# Reading a nanobody interface on a HicB antitoxin

A single histidine sits on a strand in this binding site, in the company of two cysteines, acidic loop residues and a helix that mixes charged and greasy side chains. The target is a bacterial antitoxin of the HicB family, and the binder is a 126-residue nanobody. Every structure and binding verdict here comes from computation, not measurement.

Target: MKRSELKVKAARYTKIVEWSDEDGCFVGSAPPLIGECCHGKDEAKVYAALCRIVEEWIEILERDGSKLPEPLAGKKFSGKFVLRVEPALHRRLAAKALAAGESLNSFCVKTLCKA

Starting nanobody: AVQLQASGGGFVQPGGSLRLSCAASGFPSPFSVIGWFRQAPGKEREFVSAINLGGGSTYYADSVKGRFTISRDNSKNTVYLQMNSLRAEDTATYYCARAYQGPPRLANYEESYFVWGQGTQVTVSS

Here is the predicted structure of the unmutated complex.
């Protein structure tokens, strides 16, 4: 793949560098392409490393014949979606929400935030 | 596909020493972590040690700290694990693997590693 094409593909993936209280440093990721893959105390250096890692990872995936995940850059999210679950899980979540004194939606949001 | 080749295993008496080698092909990058894991029969694979190829930072499981030393040769694409003061409980198949430089807490999780080498057997027995 030409380097110019690689840079264009890499640009479409949102790159996240954020402070991690647990790790005491900045951590870089580019979901859904790659999870936490670099870290450091210097935010700008972490971002530079992340950009290079995203390019390398795209090359690895394409050489292995893997499909690249759809980028999230520029995508708008309403905050609403439909989740379909087995009836048994629905019942269990409803029971847990009731026991916690919360709506089903509120309970599920709290649980999903830990994902 | 990228390949890792672990070598240097063998039979050794308790208190002895061995040096394992992990030769990598394909992706020599300062963004890589090379880790060693081991698996004894009937047990889960466990973290041993890792080295960050960019900054040279090293990580050790508590069970091997002070006895094992991980290092690399910059002129070769090879990582070494020097194992001293070997004990019977160090008997296992040793594997090397490659990950990116995620936060240090992730270096000991085998799920962080996306390339795995063939194992080399280390047997510590009197």
């Amino acid at each position: 793949m030409k380097r110019s094409e690689l840079k264009v593909k890499a640009a479409r993936y949102t790159k996240i560098v954020e402070w991690s209280d647990e790790d005491g440093c900045f951590v870089g990721s580019a979901p859904p392409l790659i999870g936490e893959c670099c870290h450091g105390k210097d935010e700008a250096k972490v971002y530079a490393a992340l950009c290079r890692i995203v390019e390398e990872w795209i090359e690895i995936l394409e050489r292995d014949g893997s499909k690249l995940p759809e980028p999230l850059a520029g995508k708008k999210f309403s905050g609403k979606f439909v989740l379909r679950v087995e009836p048994a899980l629905h019942r269990r979540l409803a029971a847990k929400a009731l026991a916690a004194g919360e709506s089903l939606n509120s309970f599920c949001v709290k649980t999903l935030c830990k994902a | 596909a990228v390949q890792l080749q672990a070598s240097g295993g063998g039979f050794v008496q308790p208190g002895g020493s061995l040096r394992l080698s992990c030769a990598a092909s394909g992706f020599p990058s300062p963004f890589s972590v090379i880790g060693w894991f081991r698996q004894a029969p009937g047990k889960e694979r466990e973290f041993v040690s890792a080295i960050n190829l960019g900054g040279g930072s090293t990580y050790y499981a508590d069970s091997v700290k002070g006895r094992f030393t991980i290092s690399r040769d910059n002129s070769k694409n090879t990582v070494y694990l020097q194992m001293n003061s070997l004990r019977a409980e160090d008997t296992a198949t040793y594997y090397c693997a490659r990950a990116y430089q995620g936060p240090p807490r992730l270096a000991n999780y085998e799920e962080s590693y996306f390339v795995w080498g063939q194992g080399t057997q280390v047997t510590v027995s009197s």

Numbering is sequential along each chain, with no antibody scheme. All substitutions are in the binder, and each mutant is compared with the parent sequence, the best design so far.

## CDR1 and the target helix

In which direction do p.Phe31Trp and p.Gly102Arg shift affinity? Phe31, in CDR1, rests against target Ala49, Arg52 and Ile53, while the backbone of Gly102, in CDR3, hydrogen-bonds to target His39.

Result: Downward; predicted affinity drops. No reliable binding pose emerges. Both replacements are larger, so crowding is plausible, but neither can be blamed alone.

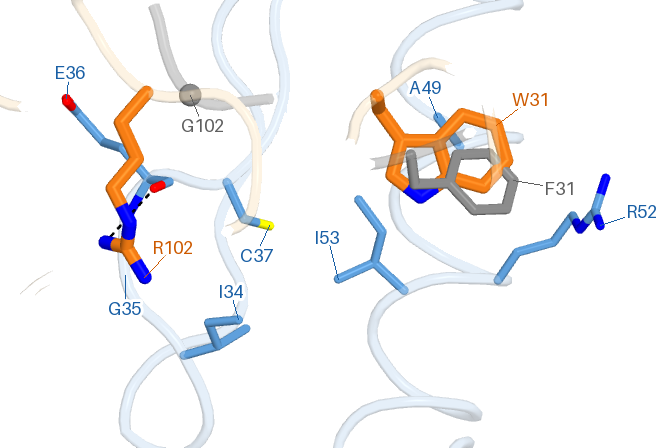
Substitutions p.Phe31Trp and p.Gly102Arg, with old side chains gray, new ones orange, and target residues including Cys37, Arg52 and Ile53 blue. The close-ups each come from a single predicted structure, whose polar contacts are dashed; some don't hold up in repeat predictions, and the text doesn't count them.

Is p.Pro30Asp an improvement or a regression? Pro30, in CDR1, has no steady contact with the target.

Result: A large predicted improvement, and this mutant becomes the parent sequence. Asp30 forms a salt bridge with target Arg52, and pairing that positive charge probably explains the gain. Binder Phe114 also picks up target Ile60, while Phe31 lets go of target Ala49.

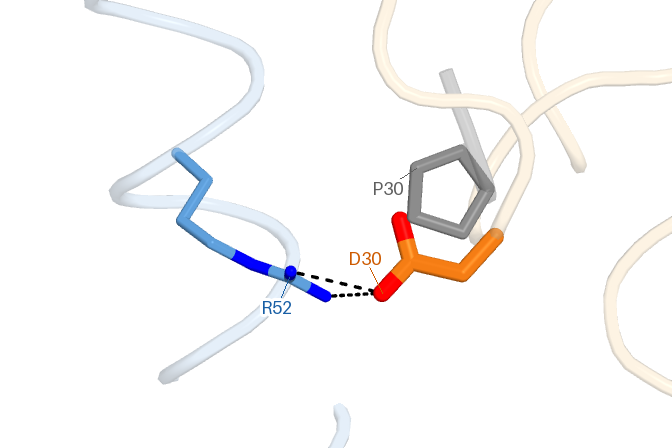
Substitution p.Pro30Asp beside target Arg52.

## CDR3 along the target strand

Would p.Arg98His with p.Gly102Ala mature affinity? Arg98, in CDR3, forms a salt bridge with target Glu56, and Gly102 has its backbone bond to target His39.

Result: No, predicted affinity erodes sharply. The complex cannot be modelled with confidence. Histidine is shorter than arginine and mostly uncharged, and alanine restricts the backbone more than glycine, so either could contribute.

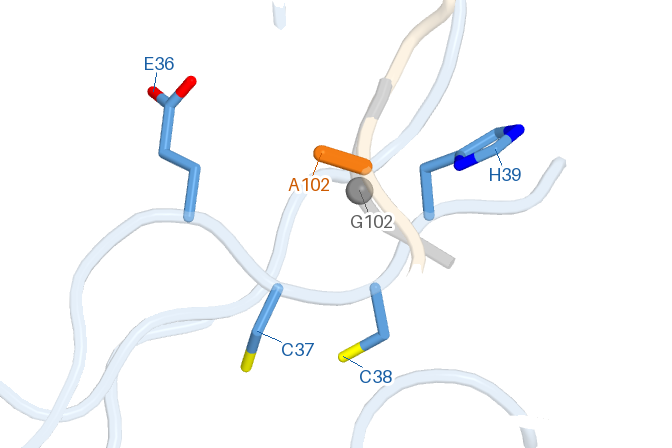
Substitution p.Gly102Ala with target Glu36, Cys37, Cys38 and His39.

Which way does p.Pro103Phe move affinity? The ring of Pro103 nestles against target Asp23, Val27 and Glu36.

Result: Downward; predicted affinity falls steeply. The mutant has no dependable pose. Proline is compact and stiffens the loop, and phenylalanine may fail on both counts.

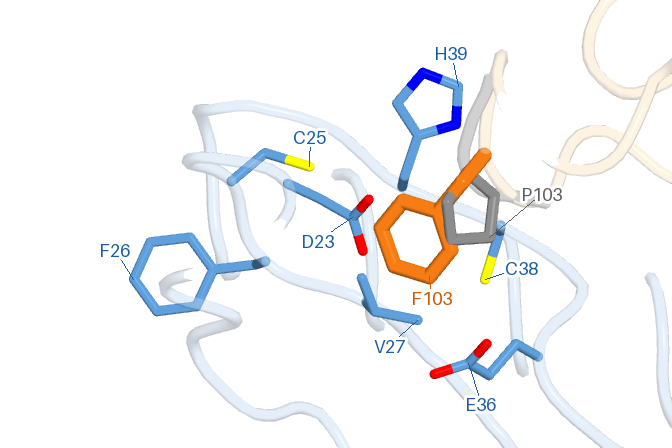
Substitution p.Pro103Phe, laid onto the parent sequence's pose, with target Asp23, Val27 and Glu36.

Does p.Gly102Leu alone improve binding or set it back? Gly102 reaches target His39 through its backbone.

Result: A predicted regression. Leu102 keeps that hydrogen bond, but neighbouring Pro103 loses contact with target Glu36. A side chain can be accommodated here, apparently at the price of nudging the loop.

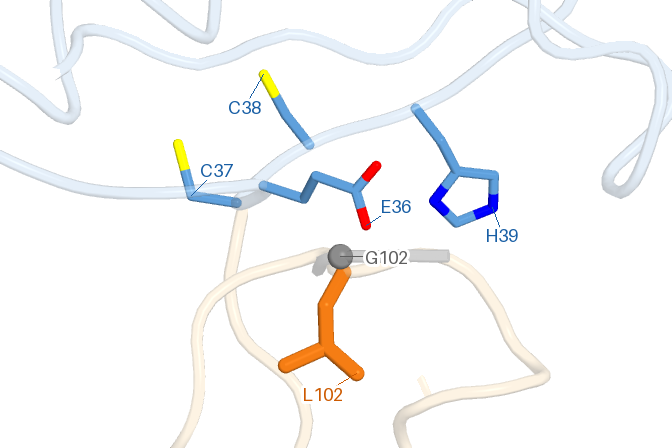
Substitution p.Gly102Leu alongside target Glu36 through His39.

## Charges and rings across the site

Is p.Asp30Pro with p.Pro104Ala an affinity-maturing change? Asp30 pairs with target Arg52, and Pro104, in CDR3, leans on target His39.

Result: No, computed affinity is far lower, and the pose is uncertain. Restoring Pro30 undoes an earlier large gain, which could be explanation enough, so the cost of Ala104 remains unknown.

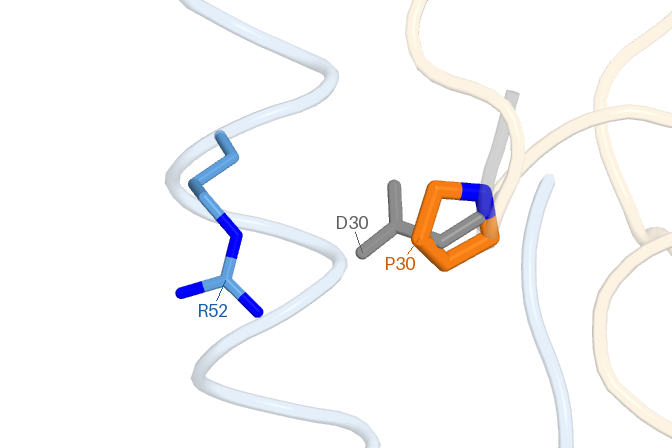
Substitution p.Asp30Pro next to target Arg52.

Where do p.Tyr100Phe and p.Arg105Met, both in CDR3, take affinity? Tyr100 lies against target Ile34, Cys37, Ile53, Glu56 and Trp57, and hydrogen-bonds to Glu56. Arg105 forms salt bridges with target Glu22, Asp23 and Glu36.

Result: Downward, by a wide predicted margin. Phe100 keeps the packing but lacks the hydrogen bond, and uncharged Met105 finds no steady partner. Binder Asp30 and Pro103 also lose target Arg52 and Asp23, respectively. The missing polar interactions are the likely cause, though the two substitutions cannot be separated.

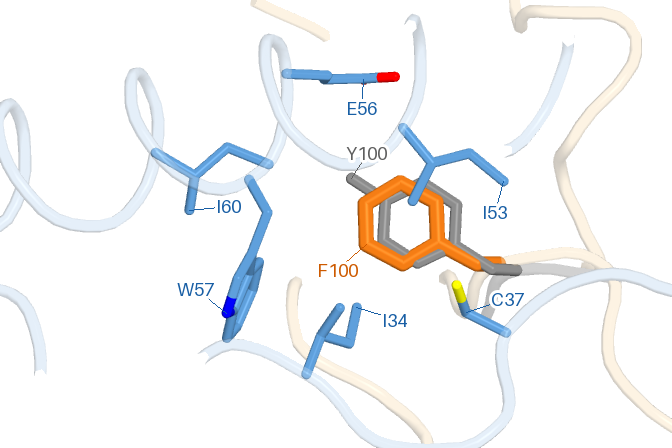
Substitution p.Tyr100Phe among target Ile34, Cys37, Ile53, Glu56 and Trp57.

Is p.Pro103His a step forward or back for binding? Pro103 sits against target Asp23, Val27 and Glu36.

Result: A large predicted step back, with no trustworthy pose. A polar ring fails here much as phenylalanine does, which suggests that proline's size or backbone shape matters more than polarity.

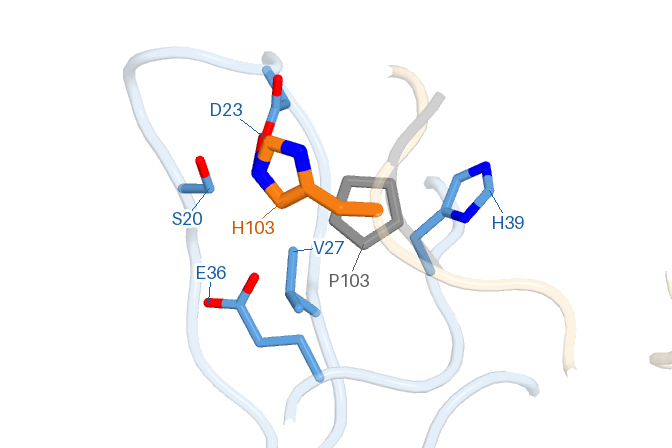
Substitution p.Pro103His with target Asp23, Val27 and Glu36.

Would p.Arg98Lys count as affinity maturation? It keeps the positive charge that Arg98 uses to pair with target Glu56.

Result: No, it is predicted to erode affinity badly. Lys98 only grazes target Glu56, and binder Phe114 loses target Ile60. Charge alone seems insufficient; the bridge probably needs arginine's longer reach and forked guanidinium group.

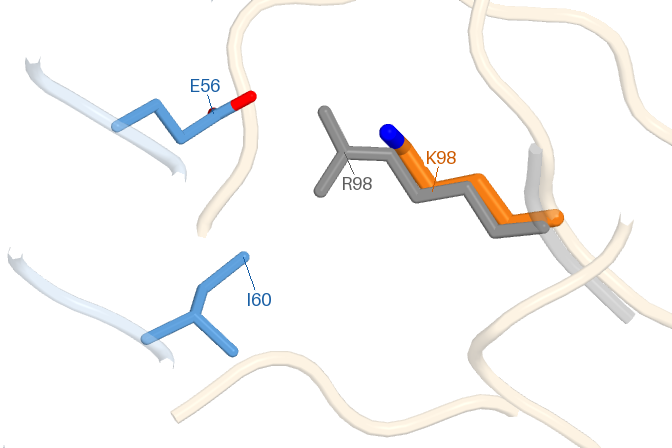
Substitution p.Arg98Lys with target Glu56 and Ile60.

Do p.Gly102Gln and p.Phe114Ile push affinity up or down? Gly102 bonds to target His39, while Phe114, late in CDR3, covers target Trp57 and Ile60.

Result: Down; modelled affinity drops heavily. No convincing pose is available to explain why. Glutamine may disturb the loop, and isoleucine may cover the helix less well than a flat aromatic ring.

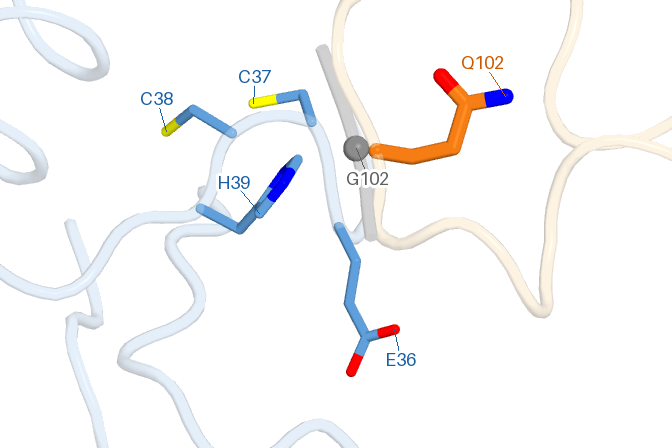
Substitution p.Gly102Gln beside target Glu36 through His39.

## The helix face around target Arg52

Does p.Pro28Asp with p.Phe31Ile improve on the parent sequence or fall behind it? In CDR1, Pro28 merely brushes target Glu56, and Phe31 now contacts target Arg52, Ile53 and Glu56.

Result: Predicted binding improves, and both substitutions join the parent sequence. Asp28 forms a salt bridge with target Arg52, while Ile31 fits against target Ala49, Arg52 and Ile53. Binder Gly102 also gains a backbone bond with target Cys37. The charge pair, the altered packing or both may be responsible.

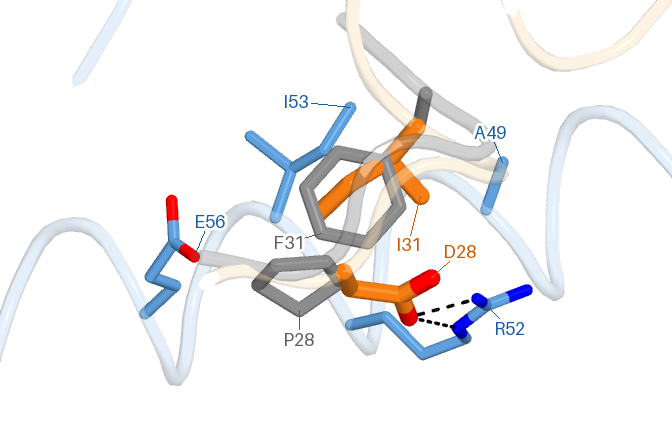
Substitutions p.Pro28Asp and p.Phe31Ile with target Ala49, Arg52, Ile53 and Glu56.

Does p.Ile31Ala mature affinity? Ile31 spans target Ala49, Arg52 and Ile53.

Result: No, expected affinity falls a long way. Ala31 keeps only a glancing contact with target Ile53. A methyl group is probably too small to bury this stretch of helix.

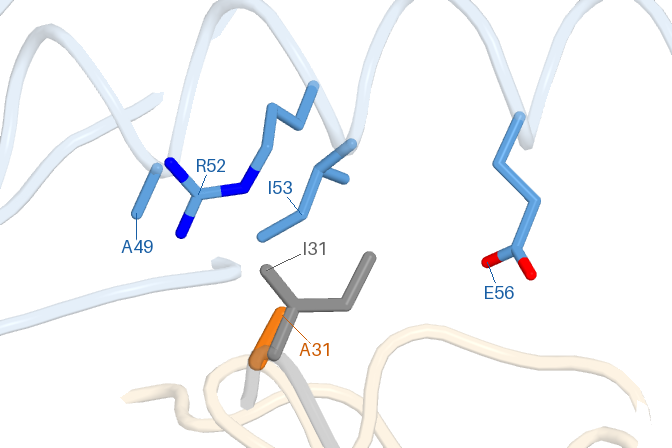
Substitution p.Ile31Ala facing target Ala49, Arg52 and Ile53.

## The strand edge and acidic loops

In which direction do p.Gly55Asp and p.Gln101Pro send affinity? Gly55, in CDR2, has no lasting target contact. Gln101, in CDR3, pairs backbone to backbone with target Cys37 and His39.

Result: Upward; predicted affinity rises, and both substitutions are carried forward. Asp55 likewise has no lasting contact, and Pro101 keeps the bonds to target His39 but loses the one to Cys37. These contacts do not explain the gain. Proline might hold the loop in its bound shape, but its effect is not isolated.

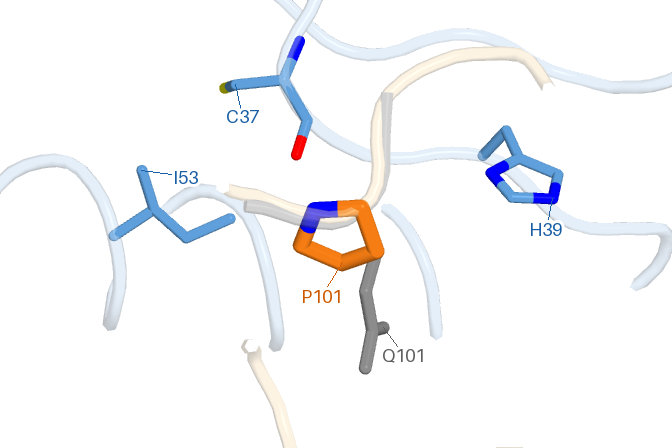
Substitution p.Gln101Pro with target Cys37, His39 and Ile53.

Is p.Gly102Leu with p.Arg105Lys an improvement or a regression? Gly102 bonds to target Cys37 and His39, and Arg105 bridges target Glu22, Asp23 and Glu36.

Result: A regression in predicted binding. Lys105 holds target Glu22 and Asp23 but misses Glu36. Leu102 keeps target His39 and trades the Cys37 backbone bond for packing. Binder Ile31 and Pro101 add contacts with target Ala49 and Cys38, respectively, seemingly too little to compensate.

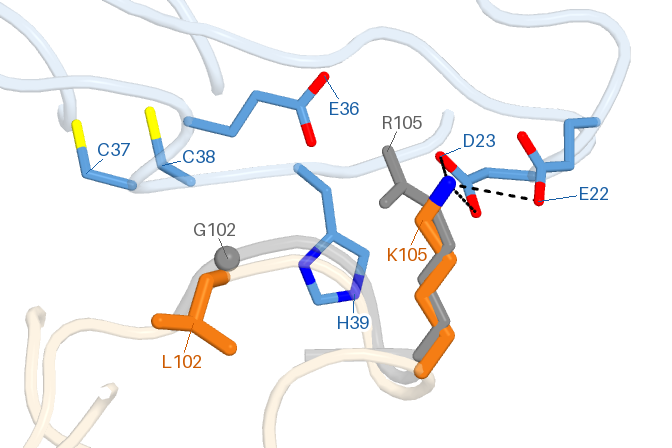
Substitutions p.Gly102Leu and p.Arg105Lys with target Glu22, Asp23, Glu36, Cys37 and His39.

Would p.Pro101Val with p.Pro103Tyr be affinity-maturing? Pro101 bonds through its backbone to target His39, and Pro103 touches target Asp23, Val27 and Glu36.

Result: No, predicted affinity erodes severely. Val101 shifts its backbone pairing to target Cys37 while keeping a bond to His39. Tyr103 retains proline's partners and hydrogen-bonds to target Glu36, and CDR1 gains helix contacts. However, binder Arg105 loses its bridge to target Glu36 and its packing against Asp23, and binder Tyr100 no longer packs against target Glu56. The new tyrosine may compete with the arginine, or removing two prolines may loosen the loop.

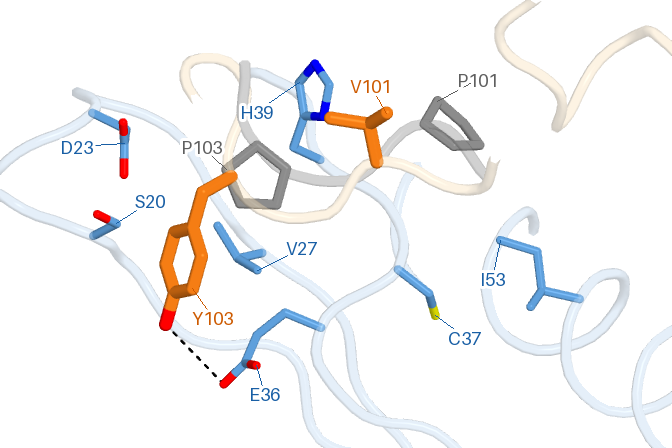
Substitutions p.Pro101Val and p.Pro103Tyr with target Asp23, Val27, Glu36, Cys37 and His39.

## The whole interface

The top-ranked design carries p.Pro28Asp, p.Pro30Asp, p.Phe31Ile, p.Gly55Asp and p.Gln101Pro, and is predicted to bind far better than the starting nanobody.

Its sequence: AVQLQASGGGFVQPGGSLRLSCAASGFDSDISVIGWFRQAPGKEREFVSAINLGDGSTYYADSVKGRFTISRDNSKNTVYLQMNSLRAEDTATYYCARAYPGPPRLANYEESYFVWGQGTQVTVSS

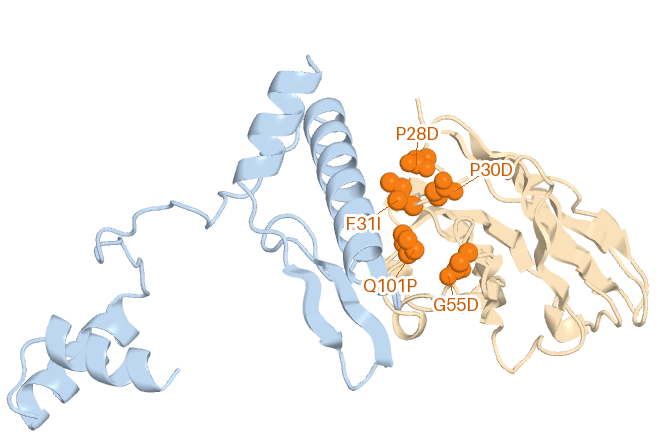
The final complex, with the target pale blue, the binder pale orange, and side chains that differ from the start as orange spheres.

Along the helix, the predictions favor an acidic CDR1 residue near target Arg52. Binder Asp28 supplies that bridge in the final model, where Asp30 no longer holds it. They also favor a substantial hydrophobic side chain such as isoleucine at binder position 31, and arginine at 98 for target Glu56. Binder Tyr100 and Phe114 cover the greasy surface around target Trp57, although neither is varied alone.

Along the strand, the predictions favor a compact Pro-Gly-Pro-Pro run at binder positions 101 to 104, whose backbone bonds to target Cys37 and His39. Binder Arg105 then gathers target Glu22, Asp23 and Glu36, though the case for it rests on paired substitutions.

The clearest things to avoid, by prediction, are alanine at binder position 31, lysine at 98, a bulky side chain at 102 and an aromatic ring at 103.